# Tuning a minibinder against Spt5

The starting design is a 66-residue minibinder that rests a helix against transcription elongation factor Spt5 and pairs its first strand with a strand of the target.

Target sequence: MIYILRTTVGRENAVMTTLTSRVRADMGIKSVFHPQELKGYIFIEAVDLDVLDDILKNLPHIRGLIRKDVPIAEIQRFLEEKKVNIKVEKGDIVEVIGGPFKNEKGKVTRVDESKEEITIELLEAAISIPITVDIKSVKVMAEKKVE

Starting binder sequence: QRFYESLSDLLRGVLRPENSDYDPITIQVIRENGRRYFNLYAMKGDDLWYLQYDANGRLLEKRRVR

Computed backbone of the complex, before any changes:
Amino acid sequence: MIYILRTTVGRENAVMTTLTSRVRADMGIKSVFHPQELKGYIFIEAVDLDVLDDILKNLPHIRGLIRKDVPIAEIQRFLEEKKVNIKVEKGDIVEVIGGPFKNEKGKVTRVDESKEEITIELLEAAISIPITVDIKSVKVMAEKKVE
Amino acid sequence: QRFYESLSDLLRGVLRPENSDYDPITIQVIRENGRRYFNLYAMKGDDLWYLQYDANGRLLEKRRVR
Repeated sequence: MIYILRTTVGRENAVMTTLTSRVRADMGIKSVFHPQELKGYIFIEAVDLDVLDDILKNLPHIRGLIRKDVPIAEIQRFLEEKKVNIKVEKGDIVEVIGGPFKNEKGKVTRVDESKEEITIELLEAAISIPITVDIKSVKVMAEKKVE
Repeated sequence: QRFYESLSDLLRGVLRPENSDYDPITIQVIRENGRRYFNLYAMKGDDLWYLQYDANGRLLEKRRVR
């Protein structure tokens, strides 16, 4: 079973280091994986949740545990060097899918393809403050439903 | 393309064949200057080792941690 740890954004390395020091052979933690583009989240493979509760005891910077099993195919994409074919254009409505602005919706005001970044204006903010995020951290809000 | 049944099996695919006797525990994928790097902590026997690979599978660093 593969689970997701929520961490304080920016503390992922500290959490990885502590987990590395705590894991022993045959304790039921099989692997721990963190892709840098996924801020505030770490994948952890364990035999059950009781083992996870034990290793996470008194671990700083943990904000929660997502107890849903994660399909291996969703994780494999972080290990592969693939060209991202997500087409994002100025004027698109996007939803942020990672980082501190997760679940926020915004209108794309600038695209920087060389840095793989976009600037968006949040739709629900009282003040028009542009934020710049990684292009892989958004999804385009498609008006047509994929069945 | 490869079929993997577990995260640990997927992580073993990062290791080069000459290091197949290492048992990966943790892996972090880092991007610096547009390049990806794999930082691994793995067991060899009772010893914990740190290994760093670039995206082409070249070993950049290998050291015993404990």

Binder Ile25, Ile27 and Val29 form backbone hydrogen bonds along target Val32, His34 and Gln36. From the helix, binder Leu7, Leu10 and Leu11 cover a hydrophobic patch that includes target Phe33, Ile72, Ile75 and Leu79. All structures and binding outcomes here are computed predictions, not measurements. Each variant is built on and compared with the incumbent, the best design so far.

## Variant 1

What follows from changing leucine 7 to tyrosine in the helix and valine 29 to asparagine in the first strand?

Result: The ranking is essentially unchanged, and the incumbent stays. Tyr7 trades target Ile72 for target Phe43 and Ile75. Asn29 keeps the strand pairing and adds a hydrogen bond to target Phe78's backbone, perhaps offset by bonds lost elsewhere.

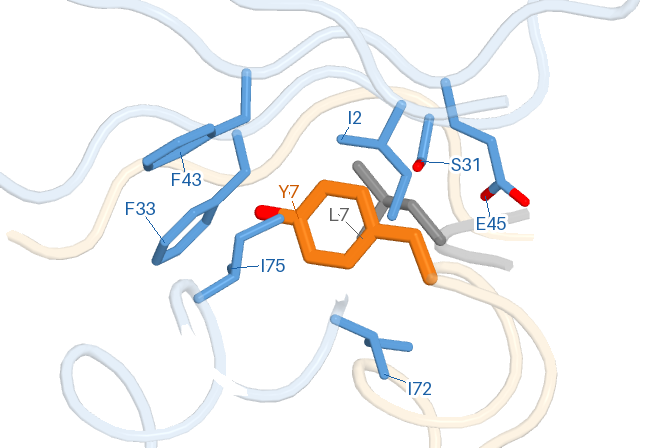
Leucine 7 (gray) to tyrosine (orange), with target residues including Phe33, Phe43, Ile72 and Ile75 in blue. Here and below, any dashes link polar atoms that lie close in one sampled model; the text goes by what most predictions agree on, which may be fewer bonds.

## Variant 2

How does methionine 43 to phenylalanine, in the second strand, fare?

Result: The modelled interface improves greatly, making this the incumbent. Methionine has no lasting target contact, whereas phenylalanine lies against target Val23, Arg24 and Ala25. The rigid ring probably offers this loop a broader, steadier packing surface.

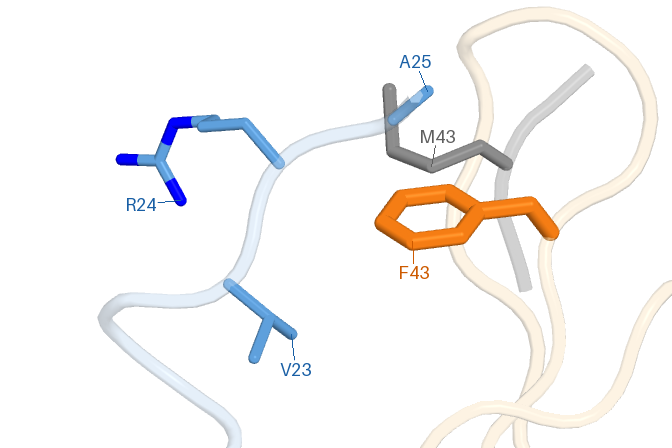
Methionine 43 to phenylalanine, beside target Val23, Arg24 and Ala25.

## Variant 3

What about isoleucine 25 to tyrosine in the first strand, with arginine 66 to valine at the C-terminus?

Result: The variant ranks far lower and is dropped. It has no reliably predicted placement. In the incumbent, Ile25 nestles among target Val23, Ile29 and Lys30, and Arg66 hydrogen-bonds to that valine's backbone. Crowding by tyrosine or loss of the arginine's bond could be responsible.

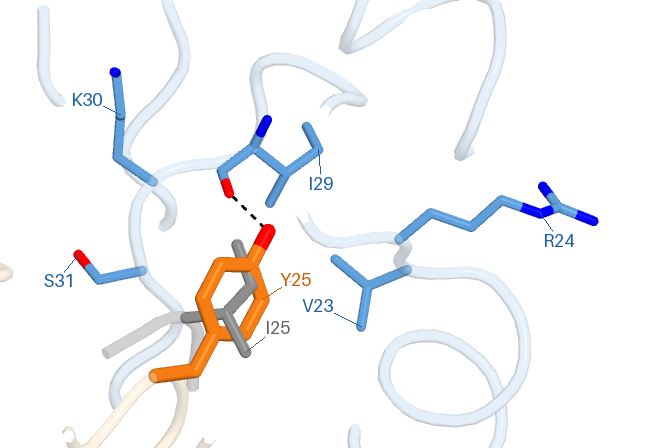
Isoleucine 25 to tyrosine, near target Val23, Ile29 and Lys30.

## Variant 4

What does glutamine 28 to histidine do in the first strand?

Result: The modelled interface deteriorates, so glutamine stays. Gln28 hydrogen-bonds to target Asn13 and His34 and touches target Met16. Histidine keeps the Asn13 bond but only rests against His34 and leaves Met16, suggesting that its ring fits this spot less well.

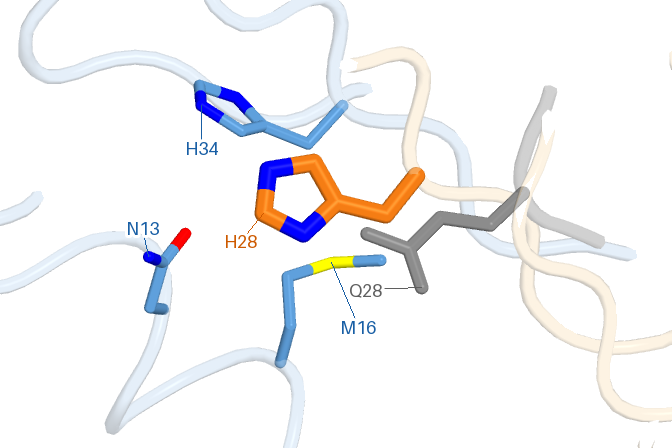
Glutamine 28 to histidine, with target Asn13, Met16 and His34.

## Variant 5

And next door, valine 29 to tyrosine?

Result: This ranks lower and is set aside. Tyr29 preserves the strand pairing and contact with target Phe33 but loses target Pro35, while binder Arg36 loses hydrogen bonds to target Phe78 and Glu80. Since asparagine appears tolerated here, bulk is the likelier problem than polarity.

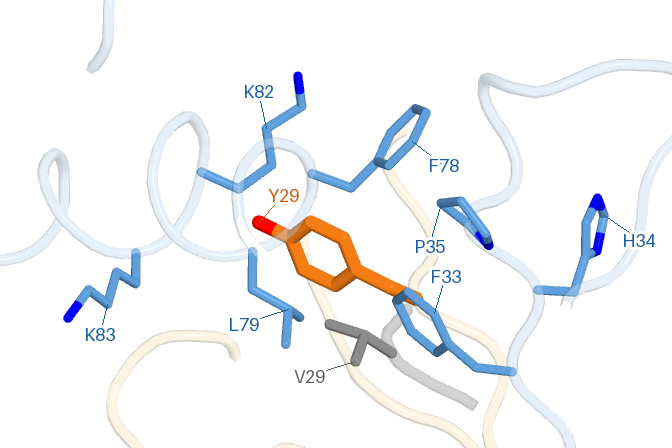
Valine 29 to tyrosine, among target residues including Phe33, Pro35 and Phe78.

## Variant 6

How do leucine 7 to asparagine in the helix and isoleucine 25 to tryptophan in the first strand combine?

Result: The pair ranks far lower, leaving the incumbent in place. The complex is too uncertain to read new contacts from. Asparagine may forfeit leucine's hydrophobic packing against target Ile2 and Ile75, and tryptophan may be too large beside target Val23 and Ile29.

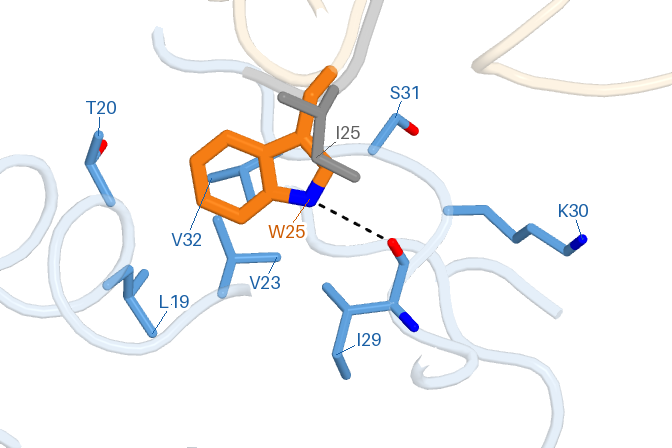
Isoleucine 25 to tryptophan, near target Val23, Ile29 and Val32.

## Variant 7

What comes of arginine 31 to histidine in the first strand, with phenylalanine 43 to methionine in the second?

Result: The modelled interface deteriorates sharply, and neither edit is kept. His31 retains the backbone bond to target Gln36, but Met43 gives up the loop from target Val23 to Ala25. Variant 2 isolates the reverse edit, so the missing ring probably explains much of the decline.

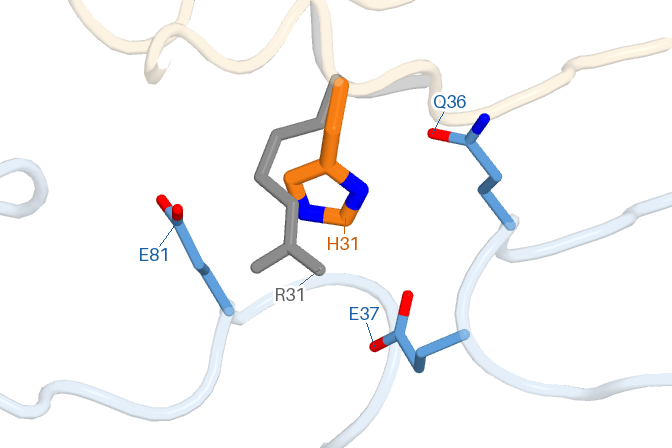
Arginine 31 to histidine near target Gln36, Glu37 and Glu81, with the old binder overlaid on the new pose.

## Variant 8

Where do tyrosine 4 to threonine, in the opening loop, and glutamine 28 to valine, in the first strand, leave the design?

Result: It ranks about level, so the incumbent holds. Either residue at position 4 only grazes the target. Val28 cannot make glutamine's side-chain hydrogen bonds but packs against target Met16 and His34. Histidine loses Met16, which hints that this packing matters.

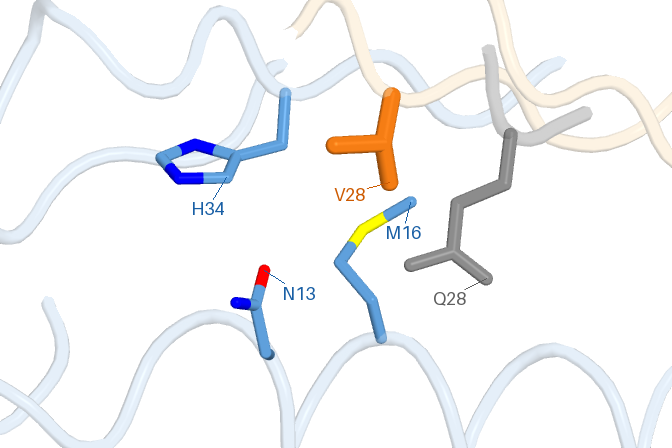
Glutamine 28 to valine, with target Asn13, Met16 and His34.

## Variant 9

What is the effect of leucine 11 to alanine in the helix, with isoleucine 27 to leucine in the first strand?

Result: The variant ranks higher and becomes the incumbent. Ala11 gives up packing against target Phe33 and Leu79, while Leu27 keeps the strand pairing and its own Phe33 contact. Binder Leu7 now reaches target Phe33 and Phe43, so the helix may settle better, though neither edit can be credited alone.

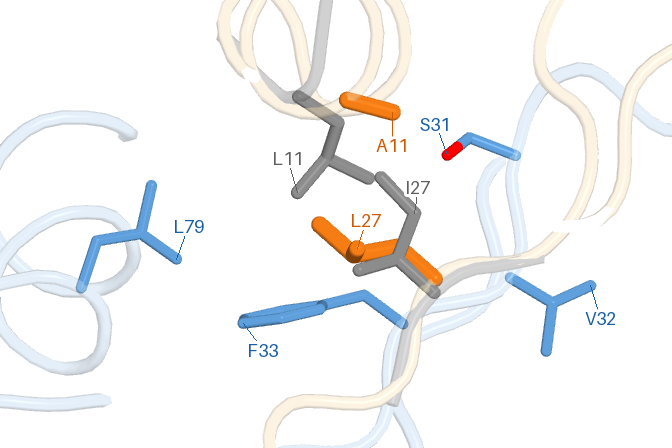
Leucine 11 to alanine and isoleucine 27 to leucine, by target Ser31, Val32, Phe33 and Leu79.

## Variant 10

What happens with tyrosine 4 to tryptophan in the opening loop and phenylalanine 43 to tryptophan in the second strand?

Result: The modelled interface deteriorates, and both edits are discarded. Trp4 still touches target Gln76, and Trp43 still covers target Val23, Arg24 and Ala25. The contacts do not explain the decline.

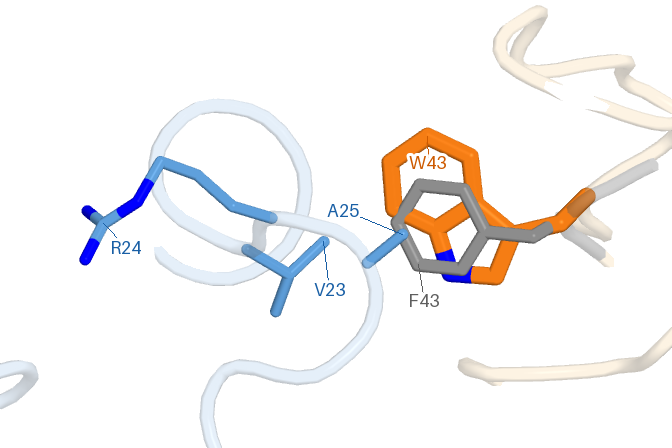
Phenylalanine 43 to tryptophan, beside target Val23, Arg24 and Ala25.

## Variant 11

How does the helix take leucine 7 to valine and serine 8 to valine?

Result: The variant ranks far lower and is not retained. No dependable binding arrangement emerges. In the incumbent, both positions make backbone hydrogen bonds to target Glu45, and Leu7 reaches target Phe33, Phe43 and Ile75. Valine is shorter than leucine, and adjacent beta-branched residues may also unsettle the helix.

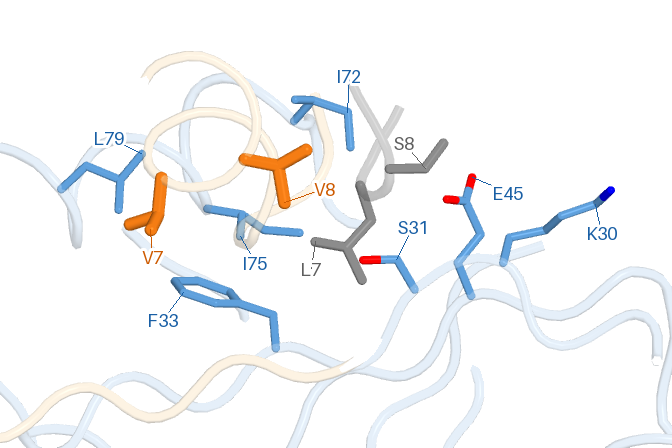
Leucine 7 to valine and serine 8 to valine near target Phe33, Glu45 and Ile75, with the variant overlaid on the earlier pose.

## Variant 12

What about glutamate 5 to proline in the opening loop, with leucine 10 to tyrosine in the helix?

Result: The modelled interface improves substantially, and both edits carry forward. Leu10 contacts target Ile75, Gln76 and Leu79; Tyr10 lies against target Phe33, Leu79 and Glu80 and hydrogen-bonds to the Glu80 backbone. The binder shifts, bringing its Phe3 onto target Gln76 and its Tyr4 onto target Leu79.

Tyrosine plausibly suits this boundary between hydrophobic surface and exposed backbone. Pro5, like the glutamate, only brushes target Ile72 but might stiffen the loop. Their contributions cannot be separated.

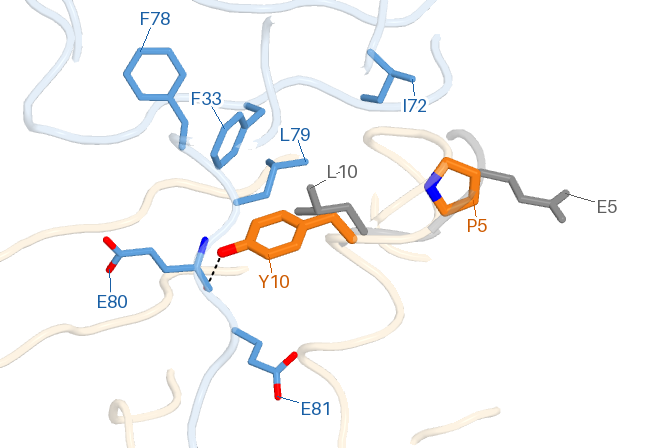
Leucine 10 to tyrosine and glutamate 5 to proline near target Phe33, Ile72, Leu79 and Glu80, with the old binder overlaid on the new pose.

## Variant 13

How do the loop edits tyrosine 4 to serine and asparagine 56 to leucine fare?

Result: They rank far lower, and the incumbent stands. Ser4 loses tyrosine's contacts with target Gln76, Leu79 and Glu81. Leu56 touches target Glu113 instead of pairing with the backbone of target Asn85, and binder Ala55 loses its bond to target Lys83. Either site could account for the fall.

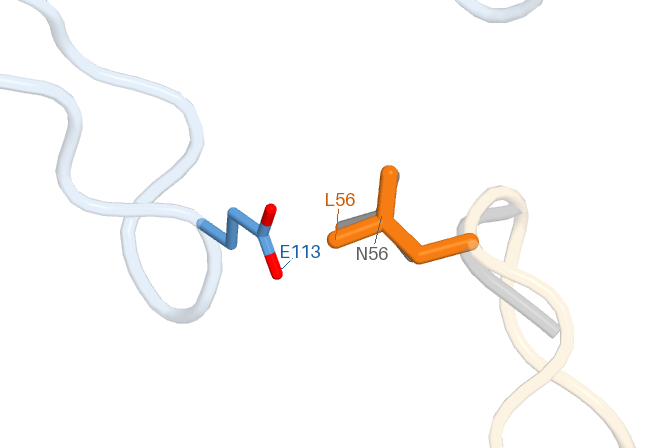
Asparagine 56 to leucine near target Glu113, with the old binder overlaid on the new pose.

## Variant 14

What does glutamate 18 to aspartate do in the loop after the helix?

Result: The modelled interface holds steady, and glutamate stays. Asp18 keeps the contact with target Ile97 and adds a salt bridge to target Lys139, which may be worth little if water competes for the charges.

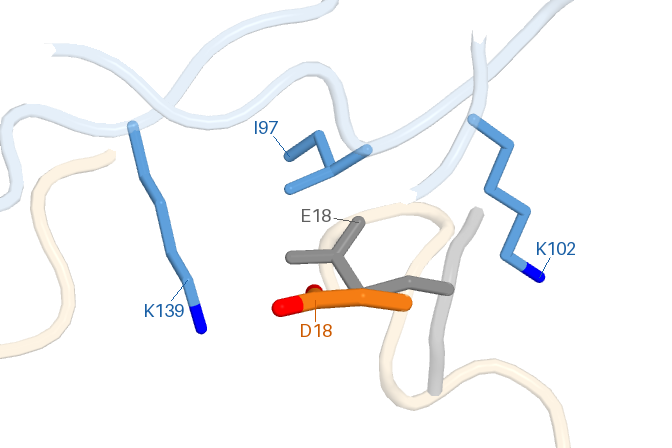
Glutamate 18 to aspartate, with target Ile97, Lys102 and Lys139.

## Variant 15

What follows from valine 14 to phenylalanine in the helix and isoleucine 30 to glutamine in the first strand?

Result: The modelled interface deteriorates markedly, so the pair is dropped. Phe14 leans on target Lys82 but loses valine's backbone bond to it. Gln30 gives up packing against target Gln36, and binder Val29 loses its backbone bond there, suggesting that the strand pairing frays.

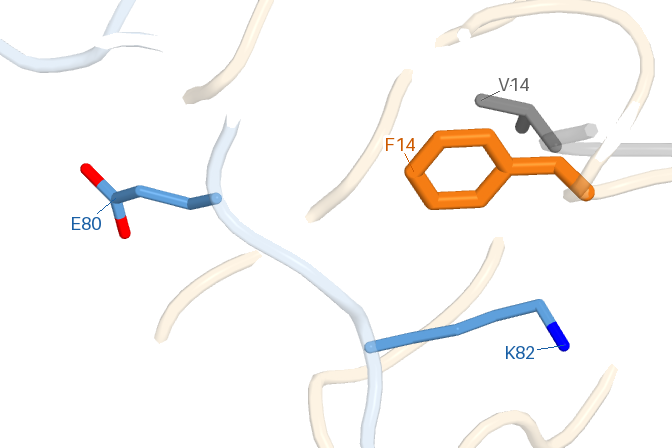
Valine 14 to phenylalanine, beside target Glu80 and Lys82.

## Variant 16

How does serine 6 to tyrosine, just before the helix, combine with glutamine 28 to histidine in the first strand?

Result: This ranks far lower and is discarded. Position 6 stays at the fringe of the interface. His28 hydrogen-bonds to target Asn13 and His34 but again leaves target Met16. The binder shifts, and its Tyr4 loses bonds to target Gln76 and Glu81. Histidine, unfavorable alone, probably contributes.

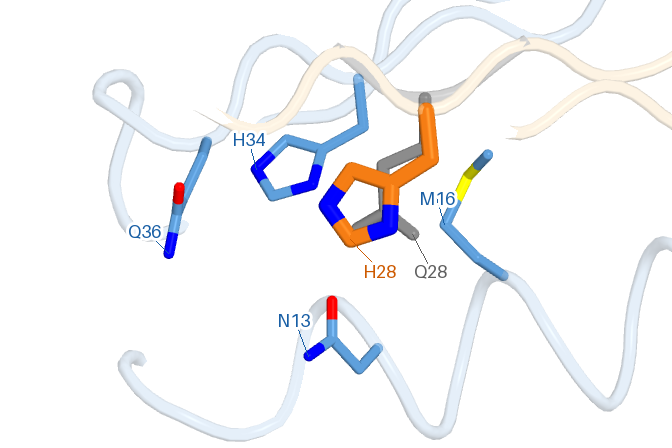
Glutamine 28 to histidine near target Asn13, Met16 and His34, with the old binder overlaid on the new pose.

## Variant 17

What comes of valine 14 to glutamine in the helix and arginine 36 to lysine in the second strand?

Result: The variant ranks lower, and the incumbent remains. Gln14 loses the backbone bond to target Lys82. Lys36 preserves the salt bridge with target Glu80 but not arginine's bond to the target Glu81 backbone. Together they may loosen the hold on this loop.

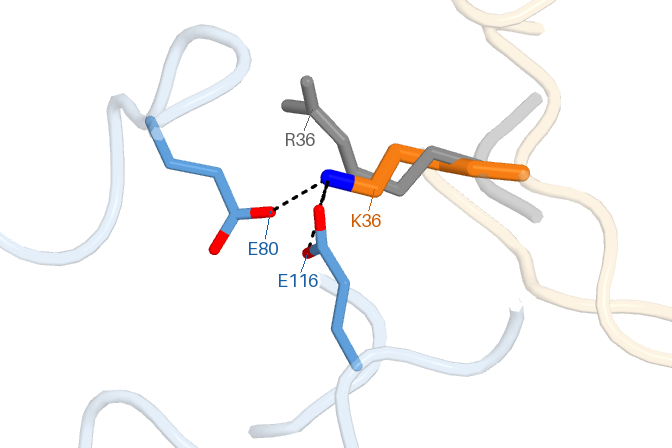
Arginine 36 to lysine near target Glu80 and Glu116, with the old binder overlaid on the new pose.

## What Spt5 wants from a binder

The best design is variant 12, which ranks far higher than the start and has a confidently predicted interface. It differs by Pro5, Tyr10, Ala11, Leu27 and Phe43.

Final binder sequence: QRFYPSLSDYARGVLRPENSDYDPITLQVIRENGRRYFNLYAFKGDDLWYLQYDANGRLLEKRRVR

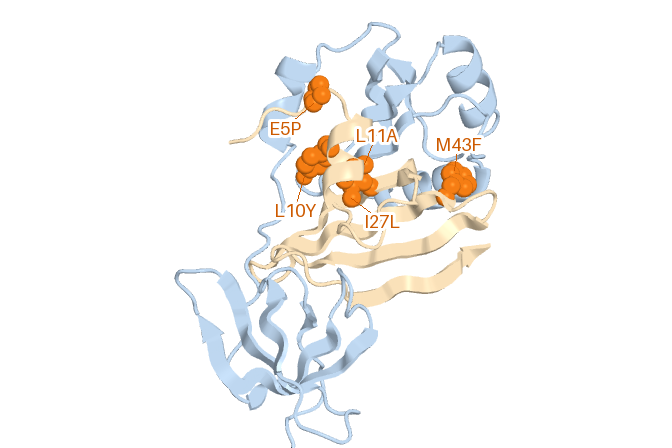
The final complex, with the target pale blue, the binder pale orange and side chains that differ from the start as orange spheres.

The predictions favor a binder strand, positions 25 to 29, paired with target Val32 to Gln36. It carries aliphatic residues at 25 and 27, a side chain at 28 that reaches target Met16, and a compact one at 29. Phenylalanine at binder position 43, against target Val23 to Ala25, is the clearest single gain.

Around the helix, they favor binder Leu7 on the hydrophobic patch, with Tyr4, Tyr10 and Arg36 engaging target Leu79 to Glu81 through packing and polar bonds. Tyr10 is supported only together with Pro5, and Ala11 with Leu27.

The predictions disfavor histidine at binder position 28 and tyrosine at 29. Less certainly, because the edits come paired, they argue against large aromatics at 25, shorter side chains at 7, and replacing Val14 or Asn56, whose backbone bonds hold the target loop from Lys82 to Asn85.